# Design review: a nanobody against a Rhodothermales peptidyl-prolyl cis-trans isomerase

Target sequence: MRKSLFLLPLLLLFAACDATDSDVASANSTVTVNYTGTLEDGTVFDQAQGATFNLAQTIPGFRDGVAGMRIGEQRTFVVPPEQGYGAQGVPGTIPPNATLTFEVELVDVL

Starting nanobody, numbered sequentially along the chain: EVQLVESGGGVVQPGGSLRLSCVASRIDVSNRAVAWYRQTPGNQRDWLATINPYGNTYYADSVKGRFTVSRDNAKNTVYLQMNSLRPEDTALYYCRDILLGYWGQGTLVTVSS

Predicted structure:
Amino acid sequence: MRKSLFLLPLLLLFAACDATDSDVASANSTVTVNYTGTLEDGTVFDQAQGATFNLAQTIPGFRDGVAGMRIGEQRTFVVPPEQGYGAQGVPGTIPPNATLTFEVELVDVL
Amino acid sequence: EVQLVESGGGVVQPGGSLRLSCVASRIDVSNRAVAWYRQTPGNQRDWLATINPYGNTYYADSVKGRFTVSRDNAKNTVYLQMNSLRPEDTALYYCRDILLGYWGQGTLVTVSS
């Protein structure tokens, strides 16, 4: 038995047989994610492990940044203020006109 | 879907206290930023308080010393304890997870004699 070949062929076979769209998040998907949101100065303003929510309920920049990700994918994307918290920000947490950086791992699409 | 639902509003006399609740469903509020706002007729929503992912709290000057935000992870609930209430605190109160782009229905607080 070739143990390295056993692992590789098994993973490839399952990936080749699965429907590709079921593993891809859309803007309306309910997803489970791990993520960190940071300000331009590197300050973490939000983070979660295993958070489940519908992307349509999130700020536009997060929704659009996660849409199109596959399960297991990690993605870093930048959210301009008009797709985030705008000129008002969230006092104490998000300054006015903040550009945000999100690092997201897509754990599941439900 | 995900919801944060405000409750605990009511009518109180000046100097009174209320505790508002923000109960989350289908999202875990532990280690998340949640903020409280209020809105009076004809005005935009005003930020009042935030509890950040690490449990640190921030307050608008207008409520500092009178309002306290806290979180009970076992109940998946964020609270706003409001003490020494004044007529100008009369408003519709909202909680919001900062990542979510929706506002709930809010809970009405009326401070009058």
């Amino acid at each position: 038995m070739r143990k390295s070949l056993f692992l590789l062929p098994l993973l490839l076979l399952f990936a080749a047989c699965d429907a590709t769209d079921s593993d891809v998040a859309s803007a309306n998907s309910t997803v489970t994610v791990n993520y960190t949101g940071t300000l331009e100065d590197g300050t973490v303003f939000d983070q979660a492990q295993g958070a489940t929510f519908n992307l349509a309920q999130t700020i536009p920049g997060f929704r659009d940044g996660v849409a199109g990700m596959r399960i297991g994918e990690q993605r870093t994307f930048v959210v301009p203020p008009e797709q985030g918290y705008g000129a008002q920000g969230v006092p104490g947490t998000i300054p006015p006109n903040a550009t945000l950086t999100f690092e997201v791992e897509l754990v599941d699409v439900l | 879907e995900v919801q944060l639902v405000e409750s605990g509003g009511g009518v109180v006399q000046p100097g009174g206290s209320l505790r508002l609740s923000c109960v989350a469903s289908r999202i875990d509020v532990s280690n998340r930023a949640v903020a409280w706002y209020r809105q009076t007729p004809g005005n935009q929503r005003d930020w009042l308080a935030t509890i950040n992912p690490y449990g640190n709290t921030y307050y608008a000057d207008s409520v500092k010393g009178r309002f306290t935000v806290s979180r009970d992870n076992a109940k998946n609930t964020v609270y706003l304890q409001m003490n020494s209430l004044r007529p100008e605190d009369t408003a519709l109160y909202y909680c919001r997870d900062i990542l979510l782009g929706y506002w709930g229905q809010g809970t009405l607080v009326t401070v009058s004699s």

All structures and binding outcomes here come from prediction rather than measurement.

## R32H+P53R

Swapped into the starting design, R32H+P53R is predicted to impair binding severely. In the binder's CDR1, R32 hydrogen-bonds to target Y35 and forms a salt bridge with D46. The shorter histidine gives up Y35 and bonds instead to target D46 and the Q47 backbone. In CDR2, P53 rests against target F45, D46 and Q47, whereas arginine lies against V44 and hydrogen-bonds to Q47. Either mutation could be responsible. The starting design remains the parent.

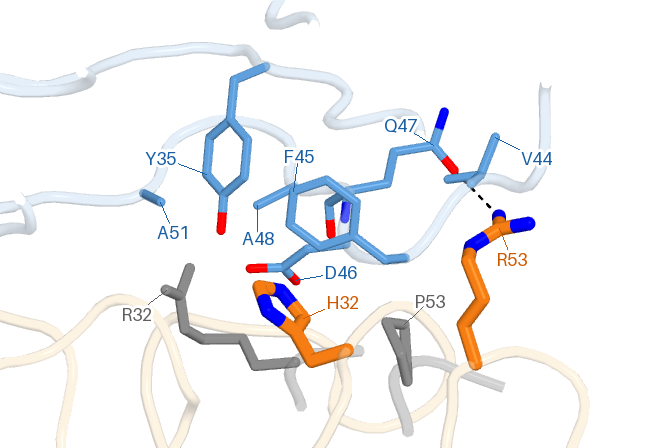
R32H+P53R near target Y35, F45, D46 and Q47, with old side chains in gray, new ones in orange and target residues in blue. Throughout, dashed lines are the polar contacts of just the one model drawn; only those that persist from model to model count as bonds in the text.

## I98L+G101D

I98L+G101D is expected to improve binding. Both mutations lie in CDR3. Leucine at 98 keeps the backbone hydrogen bond to target Y85 and the packing against Y85 and V90, but drops isoleucine's contact with F45. Aspartate at 101 retains glycine's main-chain bond to target Q57. These contacts do not explain the gain, and neither mutation can be credited alone. The pair is carried forward in the new parent.

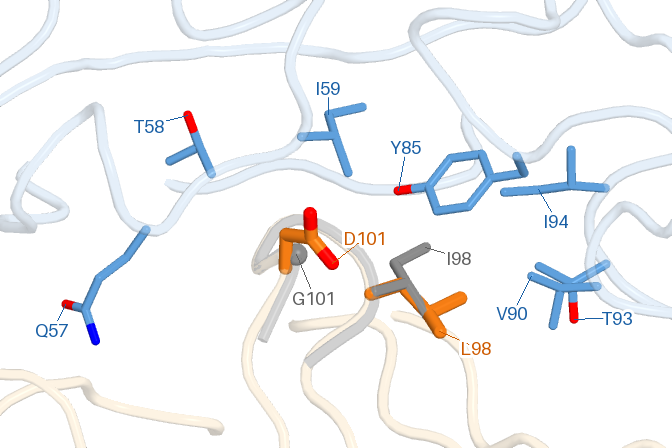
I98L+G101D with target Q57, Y85, V90 and neighboring residues.

## P53A

The P53A variant binds worse in the model. The binder's proline ring lies against target F45 and D46, while alanine only grazes F45. With this parent's CDR2, the smaller side chain probably leaves too little surface against that part of the target. The parent keeps P53.

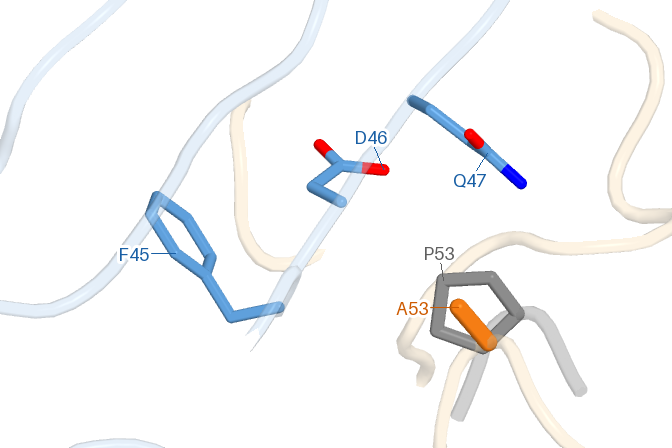
P53A beside target F45, D46 and Q47.

## R32M

R32M greatly weakens predicted binding. Methionine is long and flexible like arginine, but it cannot donate the hydrogen bond to target Y35, and it merely brushes D46 and Q47. New contacts from binder I27 to target A51 and from binder N31 to target Q47 do not compensate. This suggests that arginine's charged, hydrogen-bonding tip is what the site needs. R32 stays.

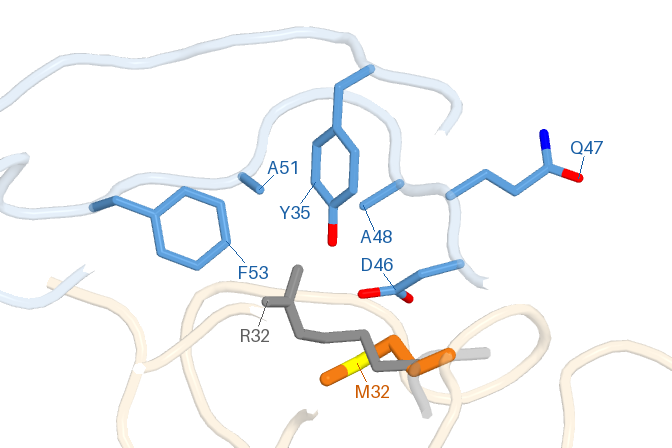
R32M among target Y35, D46, Q47 and F53.

## R96N

Introduced into the parent, R96N impairs computed binding. Binder R96, in CDR3, makes only glancing contact with target I59 and Y85, and asparagine has no lasting contact at all. So small a change hardly accounts for the result, although arginine might also help shape the binder's loop. The mutation is dropped.

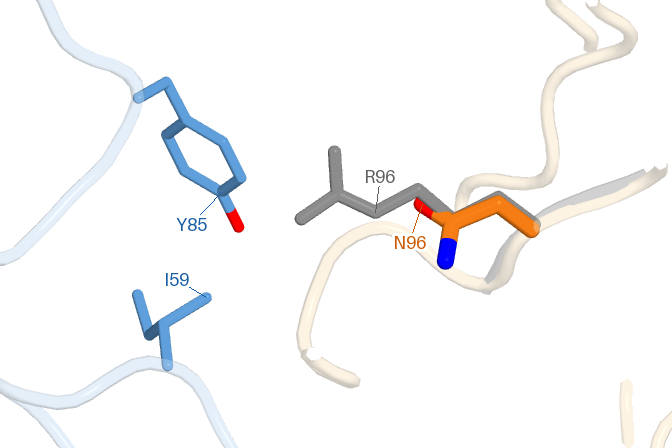
R96N with target I59 and Y85.

## Y58S+L100V

Y58S+L100V is expected to leave binding about as it is. In CDR2, replacing Y58 with serine reduces packing against target G92 to a light touch on G92 and T93, while binder W47 gains contact with G92. In CDR3, valine rests on target Q57 as leucine does. The smaller side chains appear tolerable together, but the parent is unchanged.

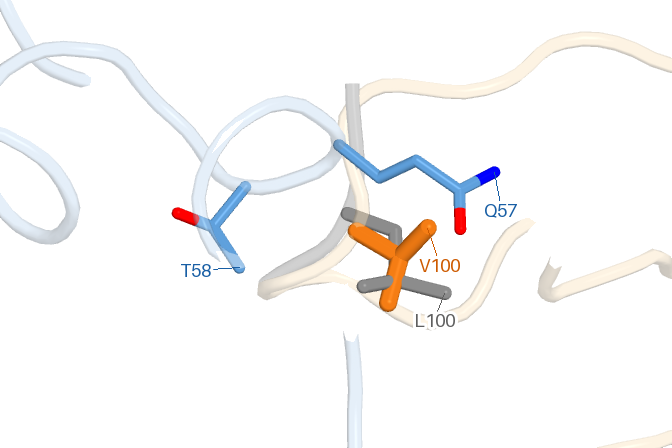
L100V next to target Q57 and T58.

## N52I

With N52I, the prediction is for better binding. The binder's N52, in CDR2, has no stable contact with the target, whereas isoleucine packs against target F45. A branched hydrocarbon suits an aromatic neighbor, so added hydrophobic contact is the likely cause. Binder P53 also gains contact with target V44, and binder W47 with target G92. This variant becomes the parent.

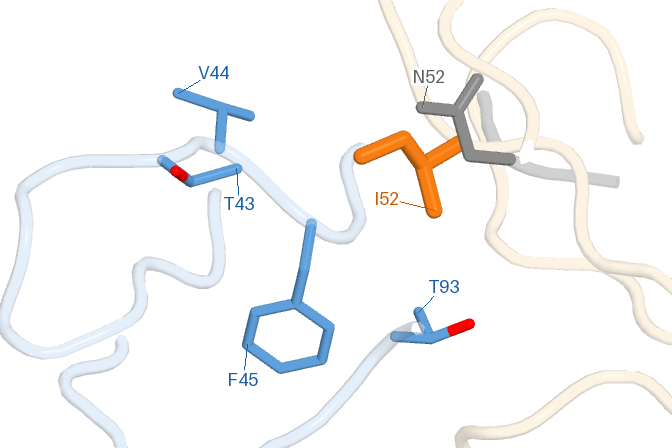
N52I with target T43, V44, F45 and T93.

## P53A in the I52 parent

P53A has essentially no effect on predicted binding in this parent. Alanine preserves proline's packing against target V44 and D46 and makes a main-chain hydrogen bond with F45, which binder A33 now also contacts. The same mutation is unfavorable alongside N52, so I52 may hold CDR2 against the target well enough to make the proline ring less important. The parent retains P53.

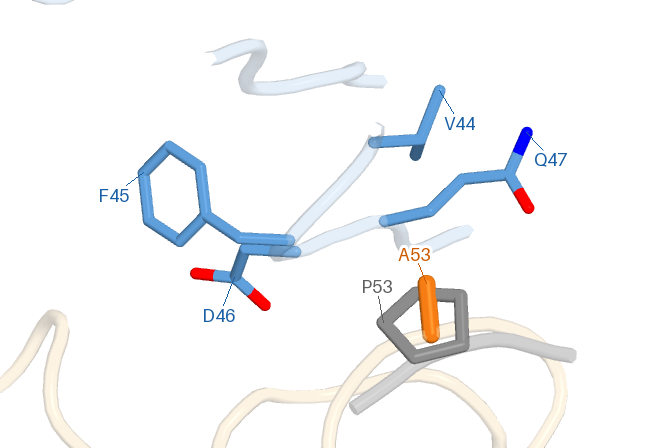
P53A alongside target V44, F45, D46 and Q47.

## L99F

Placed in the parent, L99F is predicted to impair binding sharply. Binder L99, in CDR3, sits in a largely hydrophobic pocket formed by target Y35, F53, T58, I59, F62 and F102. Phenylalanine keeps most of these neighbors and the main-chain bond to I59, but no longer packs against I59. Elsewhere, binder A33 loses its hold on target D46, and binder T50 its hydrogen bond to target T93. The ring may be too bulky, displacing other parts of the interface. L99 stays.

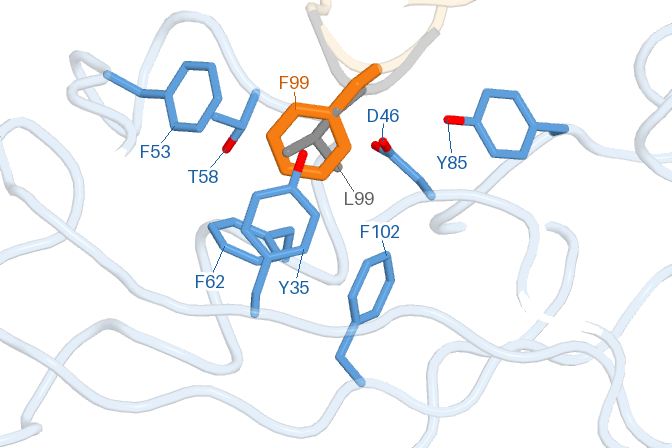
L99F among target Y35, F53, T58, F62 and F102.

## L100N

L100N is expected to weaken binding. Leucine at this CDR3 position lies against target Q57, while asparagine contacts target F53. Binder R32 also gains contact with F53, but binder V2 and I27 lose theirs, and binder L99 parts from target T58. Since valine is tolerated in Y58S+L100V, polarity seems a likelier cause than reduced size. The parent keeps L100.

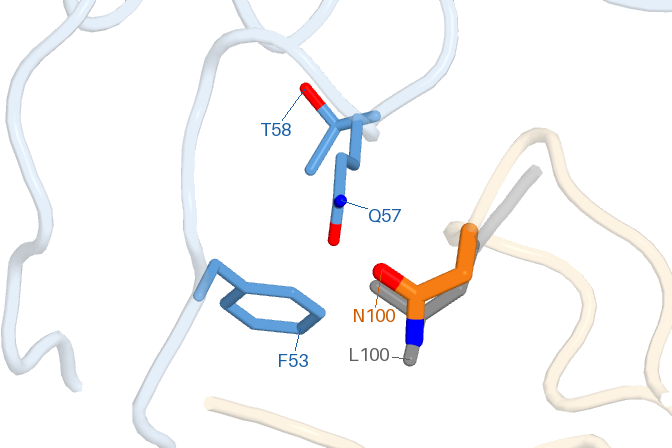
L100N near target F53, Q57 and T58.

## Y54H

The Y54H variant binds about the same in the model. The binder's CDR2 tyrosine leans on target V44, whereas histidine only skims Q47. That tyrosine contact apparently contributes little, and the mutation is not carried forward.

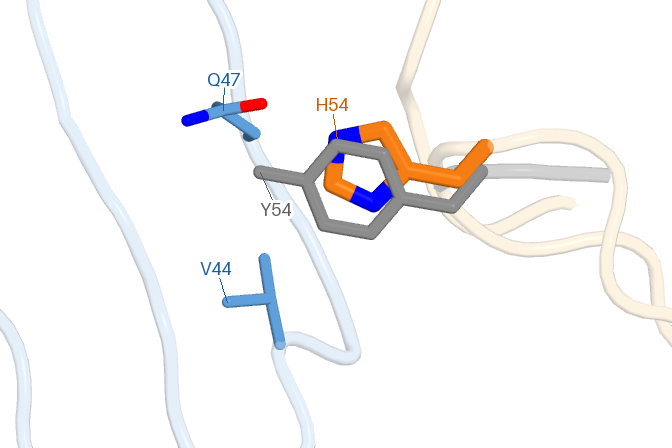
Y54H with target V44 and Q47.

## N31K+R32V

N31K+R32V drastically weakens predicted binding. In the parent's CDR1, N31 packs against target Q47 and pairs with its backbone, while R32 hydrogen-bonds to target Y35. The variant cannot be placed reliably on the target, so its contacts are unknown. Valine's inability to make arginine's hydrogen bond fits the other R32 replacements, but N31K may contribute too. Neither mutation is kept.

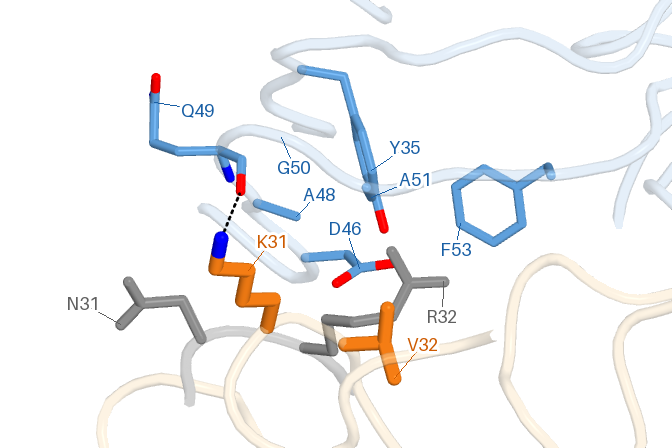
N31K+R32V with target Y35, D46, A48 and F53.

## S30R

Swapped into the parent, S30R boosts computed binding. Serine at this CDR1 position makes no consistent contact, and arginine only just reaches target Q47. The contacts offer no clear explanation, though longer-range attraction to an acidic target is possible. S30R joins the parent.

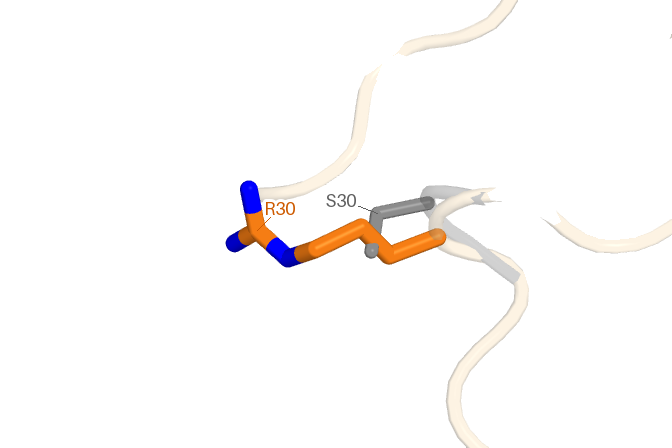
S30R, with no target residue near enough to be drawn.

## D101N

D101N is expected to leave binding roughly unchanged. Asparagine keeps this CDR3 position's main-chain bond to target Q57 and adds a hydrogen bond to the backbone of target T58, without evident benefit. The negative charge at binder 101 therefore looks dispensable. The parent retains D101.

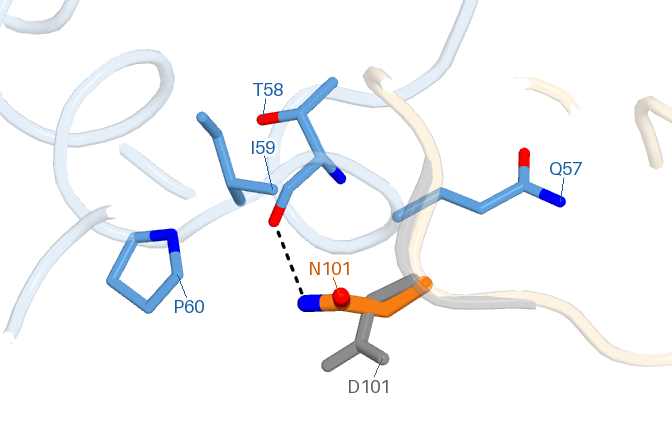
D101N beside target Q57, T58, I59 and P60.

## Y58S+Y102F

For Y58S+Y102F, predicted binding comes out about the same. Binder S58 keeps contact with target G92 and this time hydrogen-bonds to its backbone and to target T93. In CDR3, binder F102 sits more fully against target Q57 than tyrosine does, while in CDR2, Y54 loses contact with target V44. These changes may be minor or may cancel. Neither mutation is adopted.

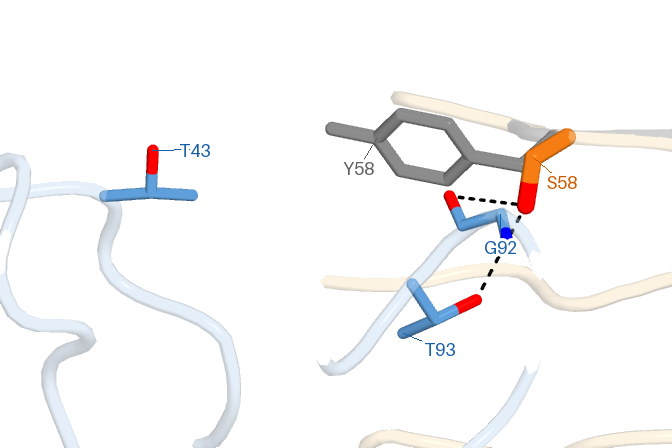
Y58S near target T43, G92 and T93.

## I52V

I52V weakens modelled binding. Valine is one carbon smaller than isoleucine and only brushes target F45 and T93. Binder Y54 gains a hydrogen bond to target Q47, while binder N31 stops packing against it. Together with N52I, this suggests that position 52 needs both a nonpolar side chain and enough reach to meet the target's F45. I52 stays.

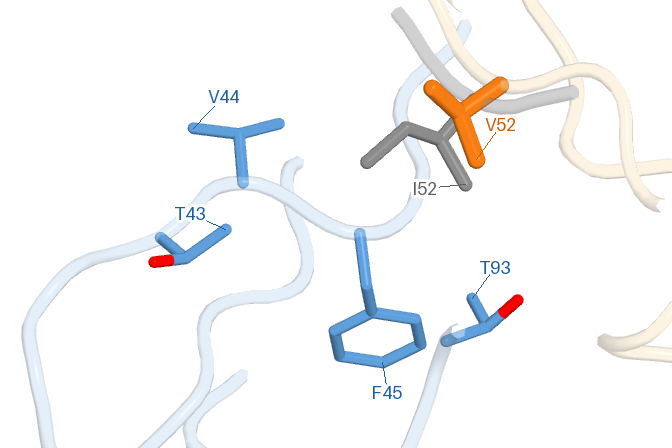
I52V with target T43, V44, F45 and T93.

## P53G+L98I

Introduced into the parent, P53G+L98I is predicted to impair binding heavily. Glycine gives up proline's packing against target V44, F45 and D46 and probably loosens CDR2. Isoleucine keeps the backbone hydrogen bond to target Y85 but loses the packing against Y85 and V90. Binder N31 and T50 also lose their hydrogen bonds to target Q47 and T93, respectively. The cost cannot be divided between the mutations, and both are dropped.

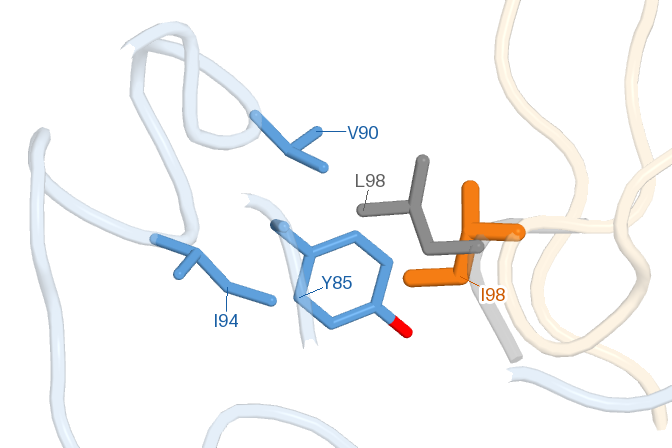
L98I beside target Y85, V90 and I94.

## S30R+N52I+I98L+G101D

The best design overall carries S30R+N52I+I98L+G101D. It is predicted to bind far better than the starting nanobody, and its interface is modelled with confidence.

Final sequence: EVQLVESGGGVVQPGGSLRLSCVASRIDVRNRAVAWYRQTPGNQRDWLATIIPYGNTYYADSVKGRFTVSRDNAKNTVYLQMNSLRPEDTALYYCRDLLLDYWGQGTLVTVSS

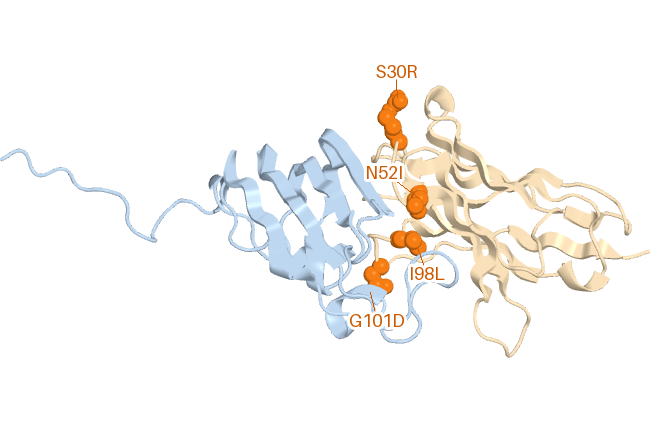
The whole final complex, with the target in pale blue, the binder in pale orange and side chains that differ from the start as orange spheres.

## What the target wants from a binder

The predictions favor an interface built around binder R32 and L99. Arginine at 32 reaches target Y35, and every variant that replaces it fares far worse, although only R32M isolates the effect. Leucine at 99 suits the pocket lined by target Y35, F53, I59, F62 and F102, where the larger phenylalanine is strongly disfavored.

In CDR2, the predictions favor isoleucine at 52 against target F45, over both polar asparagine and smaller valine. Proline is the safest choice at binder 53: alanine is tolerated only in the I52 parent, and arginine and glycine appear only in double mutants with much weaker predicted binding. Binder positions 54 and 58 look more permissive.

In CDR3, the favored pattern is arginine at 96, a nonpolar residue at 100, and a main-chain bond from 101 to target Q57, which aspartate and asparagine both provide. Leucine at 98, against target Y85 and V90, belongs to the favored designs but is never tested alone. In CDR1, arginine at 30 helps predicted binding for reasons that remain unclear.

The changes to avoid, according to the predictions, are removing the binder's R32 or R96, putting an aromatic ring at 99, making 100 polar, and thinning the CDR2 packing against target F45.